Q: The target is a DUF4287 domain-containing protein from the FCB group.

Target sequence: MDPLSMEKAMLNNMFEKTGKNIEDWLVLINSCNFFKHGEIVKYLKTKYSLTHGYANLIARKYLANN

Starting antibody Fv, numbered sequentially along each chain: VH: QVQLQESGPGLVKPSETLSLTCTVSGGSISSSDYKYGWIRQPPGKGLEWIGSIDDSGSTNYNPSLKSRVTISVDTSKNQFSLKMNSMTAADTAVYYCARSDYELNRYLGYYVEVGFDYWGQGTLVTVSS VL: QSALTQPPSVSGAPGQRVAISCTGSSANIGAFNDVHWYQQLPRTAPKLLIYGNKFRPSGVPDRFSGSQSGTSASLVITGLQPEDEADYFCQSYDDSLDAWVFGTGTKVTVL

Co-folded model of the target and the binder:
């Protein structure tokens, strides 16, 4: 699968797979005052049991916008 | 250019603790969003990820080794370390330290992890009486 | 048992095409976890060859290509050269182990 198509599929399935859409995840992360990729991924995996791919996608989207 | 170099004993007795250090030069351990890992390879065999420490200081370990592995960082020495308890002959391997970078991927439009793109030369550790 | 399985060996003559499979599961490659590939020349450290399923780092020739479909990935070498004789390893993240996993490795022999 093409990497852009993979990202689109993950975004489209994000609510079903994680319980929140991307915008809600970004708001949540913004409130936590994280500055590093590893902090965000650890938080998402430990507190919300996200899989590696979804935690990384959310972290990258957050850091790209901030 | 960033370089990684393993150091530590090449011989460890059974039941003892392996202690290895990776020295990073040409860049700061504490100044970036890098992950640092330990990977081993028994002679003539494949690669096994031991564990990693991320830019937040958080560790993640191979579950088959987790009970006897500790990875730590010393930012003042620009080093990270591996301790592995209860060594046996099955732990004889070349031990590598490695770093995973992030690169701007112009196709995706943001920074992505590129896997382990910097490796030390490796150090053979033999477990023998 | 490794979570990522590769054929133990493949071979080809100079100029030929070889392909190396990396067979995973829904817990790793099938969970949208990227595949990276490494080349290990004899008596050297591994070198990153492909990342993010298909992207080449600077300095890797375009005769190396990667792809992913379903729960599997493939590395293709076209125009096989004598210097391509090496071991090749895939890598992905396994969500059920919560760990990085390497494939079993493939020895490429140039005839």
């Amino acid at each position: 699968m093409d990497p852009l198509s993979m990202e689109k599929a993950m975004l489209n399935n994000m609510f079903e797979k994680t319980g929140k859409n991307i915008e809600d995840w970004l708001v949540l992360i913004n409130s936590c005052n994280f500055f590093k990729h590893g902090e965000i991924v650890k938080y998402l995996k430990t507190k919300y049991s996200l899989t590696h791919g979804y935690a990384n996608l959310i972290a990258r989207k957050y850091l790209a916008n901030n | 250019q960033v370089q990684l170099q393993e150091s530590g004993p090449g011989l460890v007795k059974p039941s003892e603790t392996l202690s290895l250090t990776c020295t990073v030069s040409g860049g700061s351990i504490s100044s970036s969003d890098y992950k640092y890992g330990w990977i081993r390879q028994p002679p003539g065999k494949g690669l096994e990820w031991i564990g990693s420490i991320d830019d937040s200081g958080s560790t993640n370990y191979n579950p088959s080794l987790k009970s006897r592995v500790t990875i730590s960082v010393d930012t003042s020495k620009n080093q990270f370390s591996l301790k592995m308890n209860s060594m046996t002959a099955a732990d004889t391997a070349v031990y590598y330290c490695a770093r995973s970078d992030y690169e701007l991927n112009r196709y995706l439009g943001y920074y992505v992890e590129v896997g382990f793109d910097y490796w030390g030369q490796g150090t053979l550790v033999t477990v023998s009486s | 048992q490794s979570a990522l399985t590769q054929p133990p060996s493949v071979s080809g003559a100079p100029g030929q095409r070889v392909a190396i499979s990396c067979t995973g599961s829904s817990a790793n490659i099938g969970a949208f976890n990227d595949v990276h590939w490494y080349q290990q020349l004899p008596r050297t450290a591994p070198k990153l060859l492909i990342y993010g399923n298909k992207f080449r780092p600077s300095g890797v020739p375009d005769r190396f290509s990667g792809s992913q479909s379903g729960t599997s990935a493939s590395l293709v070498i076209t125009g096989l050269q004598p210097e391509d004789e090496a071991d090749y390893f895939c890598q992905s993240y396994d969500d059920s182990l919560d760990a990085w996993v390497f494939g079993t490795g493939t020895k490429v022999t140039v005839l």

A: The structures and changes in binding described here are all predictions, with no measurement behind them.

Q: What does VL Y93→V do in the first trial?

A: Predicted affinity is much lower. In CDR-L3, the tyrosine hydrogen-bonds to target K45 and rests against target H52. Valine still touches H52, but it is short and has no hydroxyl, so the lost bond to the lysine is a likely cost.

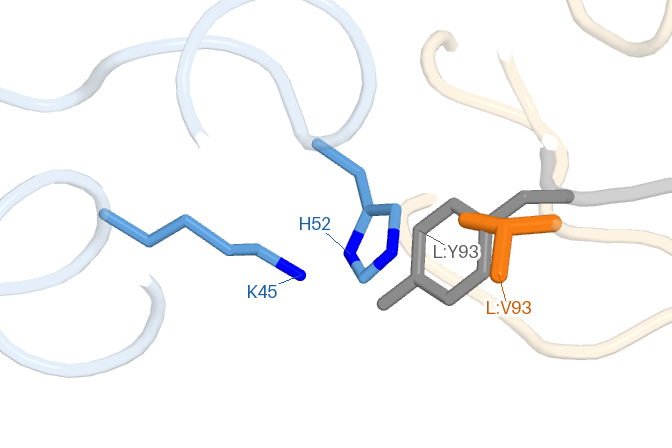
VL Y93→V near target K45 and H52, with the old side chain gray, the new one orange and target residues blue. Here and below, any dashes link polar atoms that lie close in one sampled model; a bond that most other predictions lack is treated as absent in the text.

Q: And a larger ring there, VL Y93→W?

A: Predicted affinity is lower, though by less than with valine. Tryptophan keeps the H52 contact and loses the K45 bond, while VH S58 gains a hydrogen bond to target K42. A broad ring may stand in for tyrosine's packing, but its nitrogen cannot accept a hydrogen bond from lysine.

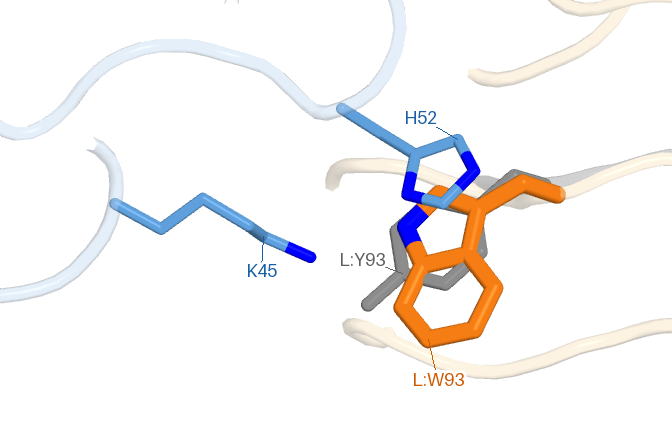
VL Y93→W beside target K45 and H52.

Q: What about VL Y93→L?

A: This gives much lower predicted affinity. Leucine also meets H52 without bonding to K45, and a new hydrogen bond from the VH S32 backbone to target K36 does not compensate. Hydrophobic contact alone seems insufficient here, so the starting sequence remains the working design.

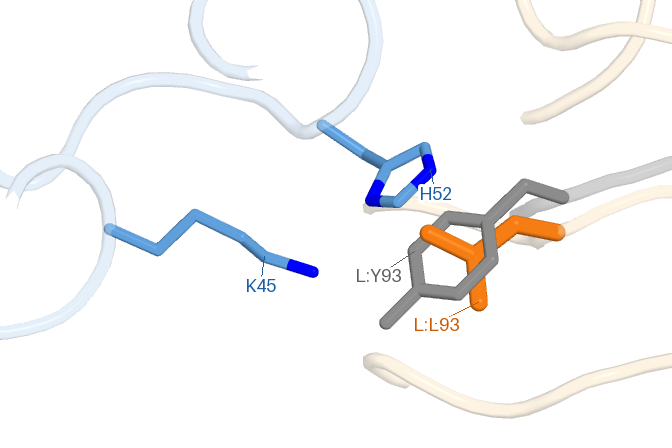
VL Y93→L with target K45 and H52.

Q: How does VL D95→Y fare?

A: Predicted affinity is far lower. This CDR-L3 aspartate lies against target T51 and hydrogen-bonds to the backbone of target H52. With tyrosine, the antibody has no reliably predicted placement. A small acid can accept a bond from a backbone NH at close range, which a bulky ring probably cannot reproduce.

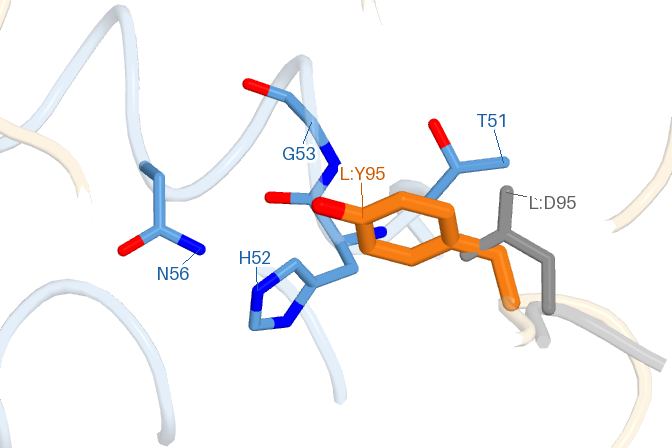
VL D95→Y laid onto the earlier pose, near target T51, H52, G53 and N56.

Q: Suppose VL D95→Y comes with VL F32→L and VL F55→L.

A: Again predicted affinity is much lower. VL F32, in CDR-L1, normally packs against target M6 and M10, while VL F55, in CDR-L2, has no consistent contact. The variant's position is uncertain, and since VL D95→Y does that alone, the trial says little about either leucine.

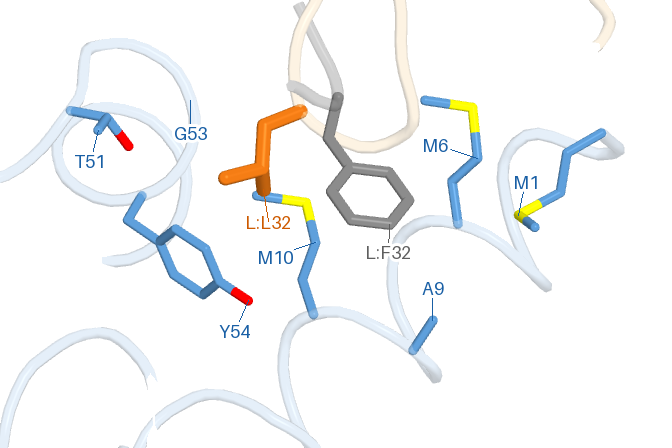
VL F32→L laid onto the earlier pose, among target M1, M6, A9, M10, T51, G53 and Y54.

Q: What follows from VH L108→F, VL F32→I and VL D95→F?

A: Much lower predicted affinity, with no dependable pose. VH L108, in CDR-H3, has no regular contact to lose. Isoleucine removes the flat ring that lies on the target's methionines, and phenylalanine at VL 95 cannot make aspartate's hydrogen bond. Either could matter, but their effects are not separated.

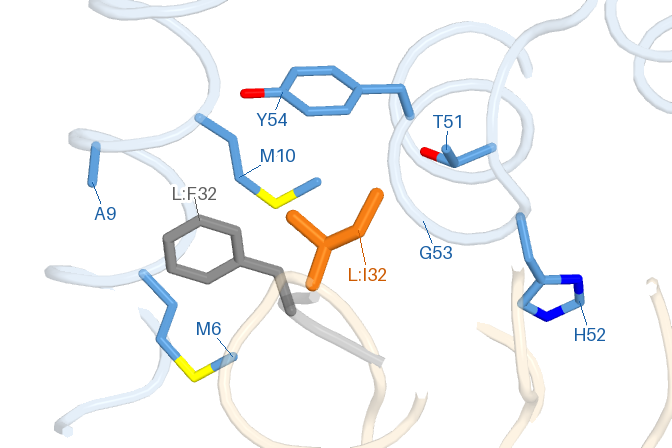
VL F32→I laid onto the earlier pose, with target M6, A9, M10 and T51 through Y54.

Q: What about VL F32→S, VL D95→N and VL D98→L together?

A: Predicted affinity is far lower, and the complex cannot be placed with confidence. Serine offers the methionines little surface, asparagine keeps aspartate's size without its charge, and leucine cannot form the salt bridge that VL D98, in CDR-L3, makes with target K45. No single substitution can be blamed.

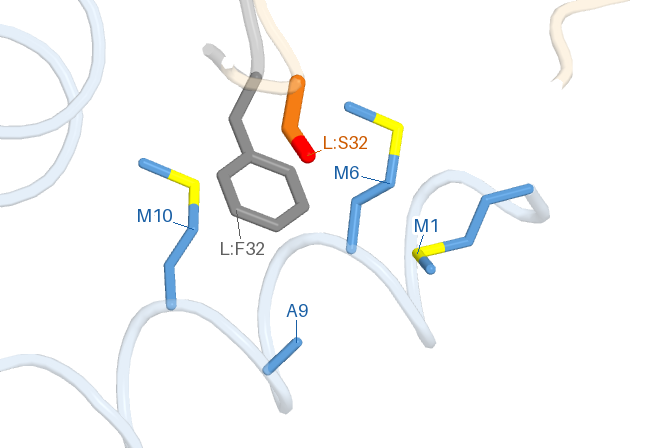
VL F32→S laid onto the earlier pose, near target M1, M6, A9 and M10.

Q: What happens with VH Y34→D?

A: Predicted affinity is higher, and this becomes the working design. Neither residue at this CDR-H1 position holds a steady contact with the target. However, neighboring VH D33 now packs against target H37, and VH Y110 gains a hydrogen bond to target R60. The benefit looks indirect, perhaps through how the loops settle.

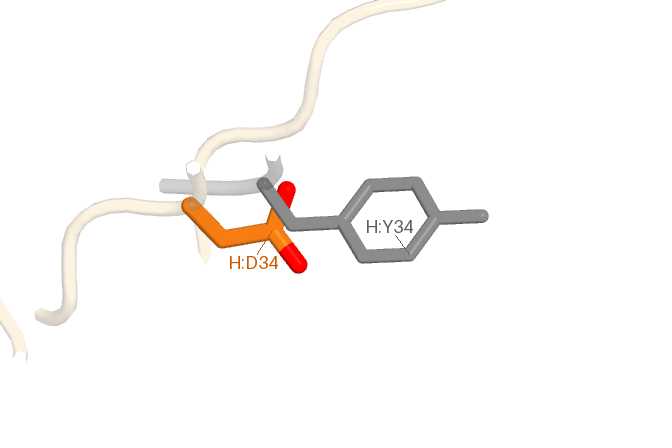
VH Y34→D, with no target residue close enough to be drawn.

Q: And VL A31→T on that background?

A: Predicted affinity is much lower. This CDR-L1 position makes no consistent contact as alanine or threonine. Yet VH Y107 loses its hydrogen bond to target D2 and its packing on L4, and VH Y110 loses its bond to target R60. The branched side chain may disturb nearby loops, though the contacts do not show how.

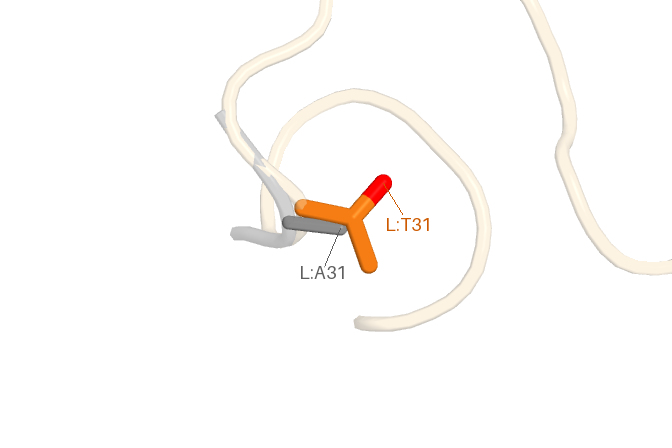
VL A31→T, with no target residue within drawing range.

Q: What does VH Y102→N do?

A: It leaves predicted affinity far lower. The CDR-H3 tyrosine packs against target H37, whereas asparagine holds no contact, and the antibody shifts. VH Y111 gains target R60, VH E113 gains H37, and the VL F32 backbone bonds to target N56. Meanwhile VH D33 leaves H37, and VH Y107 leaves target D2 and L4. The cost may lie in this particular rearrangement more than in the missing ring.

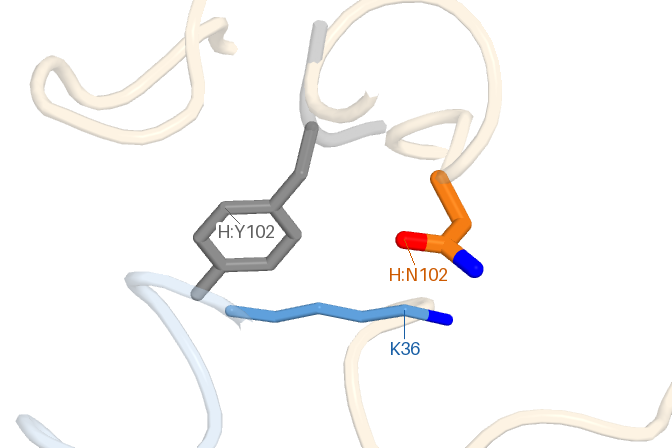
VH Y102→N near target K36, with the old binder laid onto the new pose.

Q: How do VH Y110→R, VH E113→T and VL G52→M fare?

A: Predicted affinity is much lower, and the pose moves. In CDR-H3, VH Y110 hydrogen-bonds to target E7 and R60 and packs against R60 and A64. Arginine forms a salt bridge with E7, but keeps only the packing on R60, a like charge. Threonine gives up VH E113's hydrogen bond to target H52 and merely grazes H37. The CDR-L2 methionine brushes target P3, as glycine does, and also R60. The new salt bridge evidently does not outweigh the other changes.

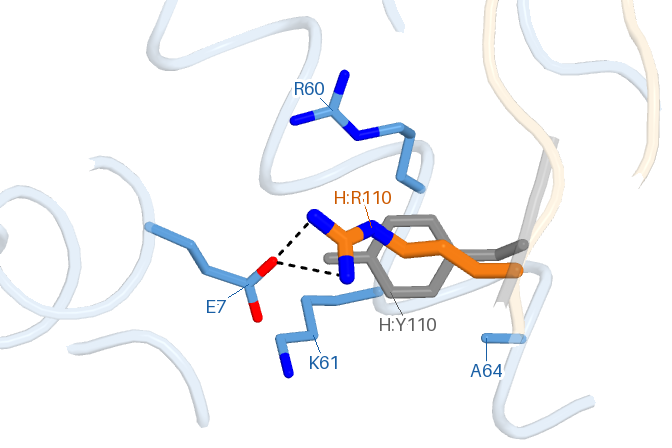
VH Y110→R among target E7, R60, K61 and A64.

Q: What about VL N33→F, VL Y93→H and VL D98→R?

A: Predicted affinity is far lower, with no trustworthy placement. VL N33, in CDR-L1, hydrogen-bonds to the backbone of target G53, which a phenylalanine side chain cannot do. The other substitutions replace both partners of target K45, one with a shorter ring and one with a repelling charge. All are plausible contributors.

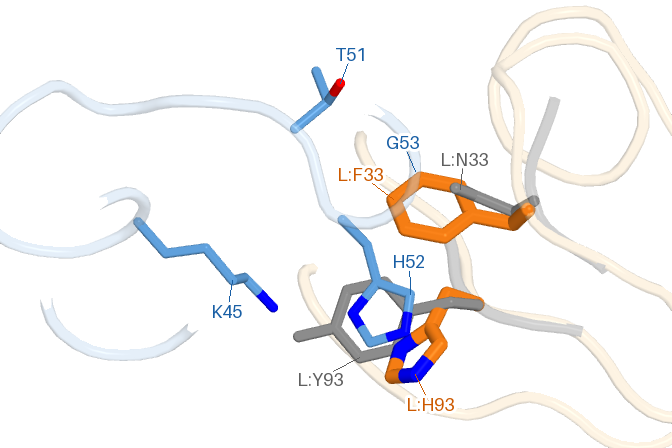
VL N33→F and VL Y93→H laid onto the earlier pose, by target K45, T51, H52 and G53.

Q: And VH Y107→W, VL D95→Q and VL W100→S?

A: These also give much lower predicted affinity and an unresolved pose. Tryptophan removes the hydroxyl of VH Y107, which bonds to target D2 and packs against D2 and L4. Glutamine is longer than VL D95 and uncharged, and serine removes the CDR-L3 ring that VL W100 lays against target H52. Their individual costs are unknown.

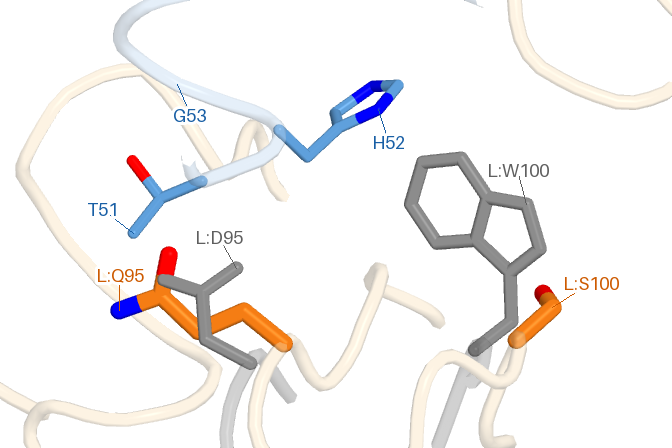
VL D95→Q and VL W100→S near target T51, H52 and G53.

Q: What comes of VH Y107→M, VH E113→D and VL Y93→I?

A: Predicted affinity is much lower, in a shifted pose. Methionine loses target D2 and L4. The shorter acid at VH 113 no longer bonds to target H52 and only skims H37 and G38. Isoleucine keeps H52 but loses K45, as valine and leucine do. VH D33 also leaves target K36 and H37 and approaches the like-charged E39. New packing by VH Y110 on target L63 and VL F32 on target G53 does not make up for this.

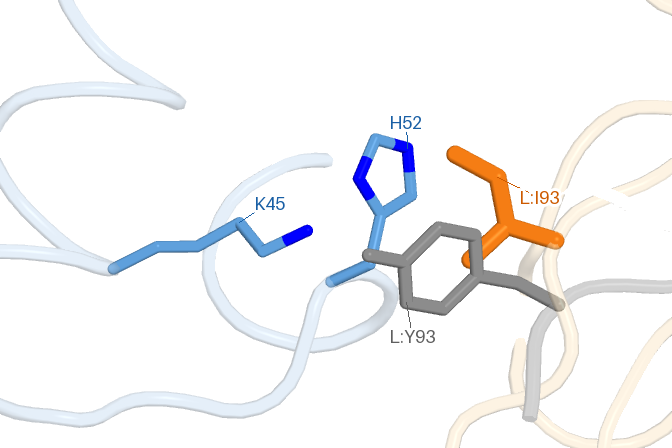
VL Y93→I beside target K45 and H52.

Q: What if VH Y102→N is combined with VL D34→G and VL F55→L?

A: Predicted affinity is higher, and all three enter the working design. Asparagine again loses target H37. Glycine in CDR-L1 just reaches target M6, where aspartate had no steady contact, and leucine keeps the packing on target P3 that VL F55 has by now.

The pose shifts, and VH D33 loses its packing on target K36 and its bonds to the H37 and G38 backbone. CDR-H2 takes over: VH D55 bonds through its own backbone to K36 and also bonds to the G38 backbone, while VH S56 packs against G38. Since VH Y102→N alone is unfavorable, the VL substitutions, singly or together, apparently allow a better arrangement.

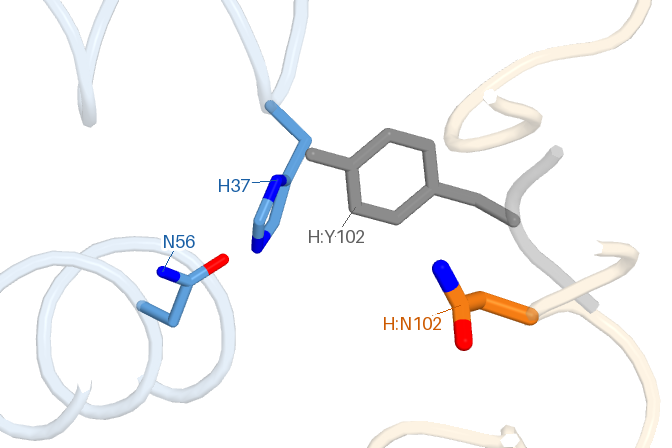
VH Y102→N with target H37 and N56.

Q: How about VH Y111→F, VL F32→Q and VL Y93→G?

A: Predicted affinity is lower. In CDR-H3, VH Y111 packs against target N56, L57 and R60, with its backbone bonded to E7. Phenylalanine keeps L57 and R60, adds packing on M6, E7 and M10, and moves the backbone bond to N56. Glutamine at VL 32 retains target M6 and M10 but loses M1 and A9. Glycine loses both K45 and H52, while VH E113's packing on H52 and VL D95's bond to it also disappear. Weakening that patch is a likely cause, though not an isolated one.

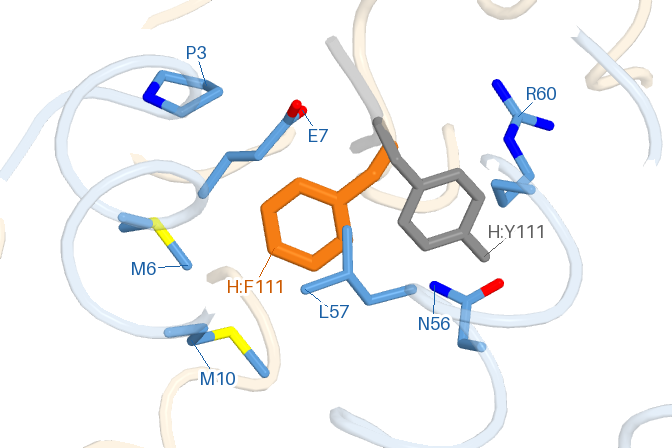
VH Y111→F amid target P3, M6, E7, M10, N56, L57 and R60.

Q: And VH E103→D, VH D117→Y and VL K54→S?

A: Predicted affinity is higher, so these are carried forward. Neither CDR-H3 position contacts the target steadily, before or after. In CDR-L2, lysine packs against target D2, whereas serine only brushes D2 and P3. VH D33 also loses packing on target H37. The contacts do not explain the gain, and no one substitution can take credit.

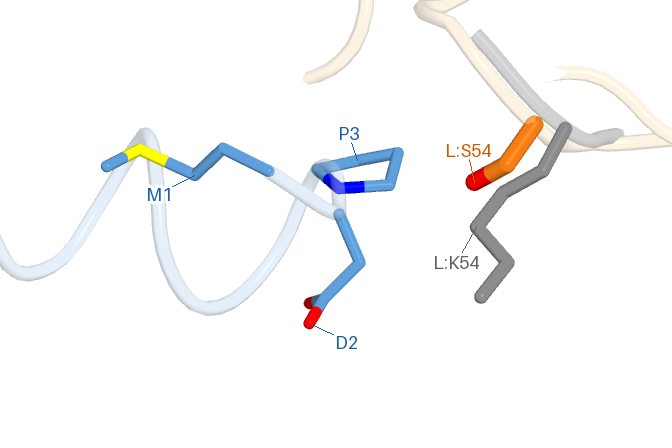
VL K54→S near target M1, D2 and P3.

Q: Which design is best overall?

A: This latest one, with a confidently modelled interface and much higher predicted affinity than the start. It carries VH Y34→D, Y102→N, E103→D and D117→Y, with VL D34→G, K54→S and F55→L.

Final sequences: VH: QVQLQESGPGLVKPSETLSLTCTVSGGSISSSDDKYGWIRQPPGKGLEWIGSIDDSGSTNYNPSLKSRVTISVDTSKNQFSLKMNSMTAADTAVYYCARSDNDLNRYLGYYVEVGFYYWGQGTLVTVSS VL: QSALTQPPSVSGAPGQRVAISCTGSSANIGAFNGVHWYQQLPRTAPKLLIYGNSLRPSGVPDRFSGSQSGTSASLVITGLQPEDEADYFCQSYDDSLDAWVFGTGTKVTVL

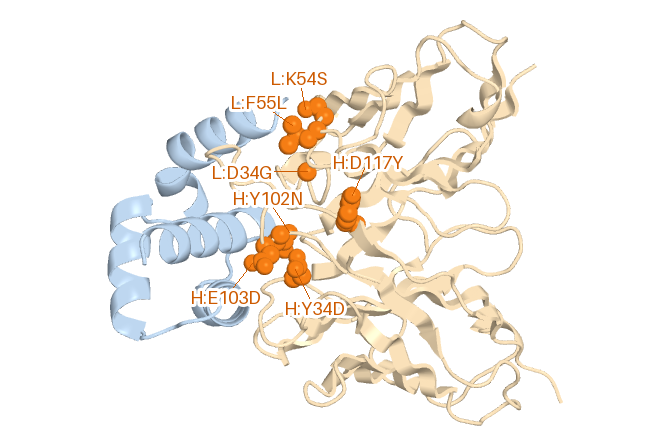
The final complex, with the target pale blue, the binder pale orange and side chains that differ from the start as orange spheres.

Q: What does this target want from a binder?

A: The predictions favor precise polar partners around target K45 and T51 to G53. The clearest cases are VL Y93, whose ring meets H52 while its hydroxyl bonds to K45, and the small acid VL D95, which bonds to the H52 backbone. VL D98 pairs with K45, VL N33 bonds to the G53 backbone and VH E113 bonds to H52, although these are changed only in combinations.

The target's N-terminal region is met mainly by hydrophobic side chains: VL F32 on M1, M6 and M10, and VH Y110, VH V112 and VL L55 around P3. VL N53 and Q68 bond to the M1 backbone. VH Y111 covers target N56, L57 and R60, while the small, polar VH D55 and S56 hold target H37 to E39.

The predictions argue against losing the tyrosine at VL 93, putting a bulky ring at VL 95, introducing threonine at VL 31, or making VH Y102→N by itself. They favor keeping the central contacts and varying peripheral positions, judging each substitution alongside its companions.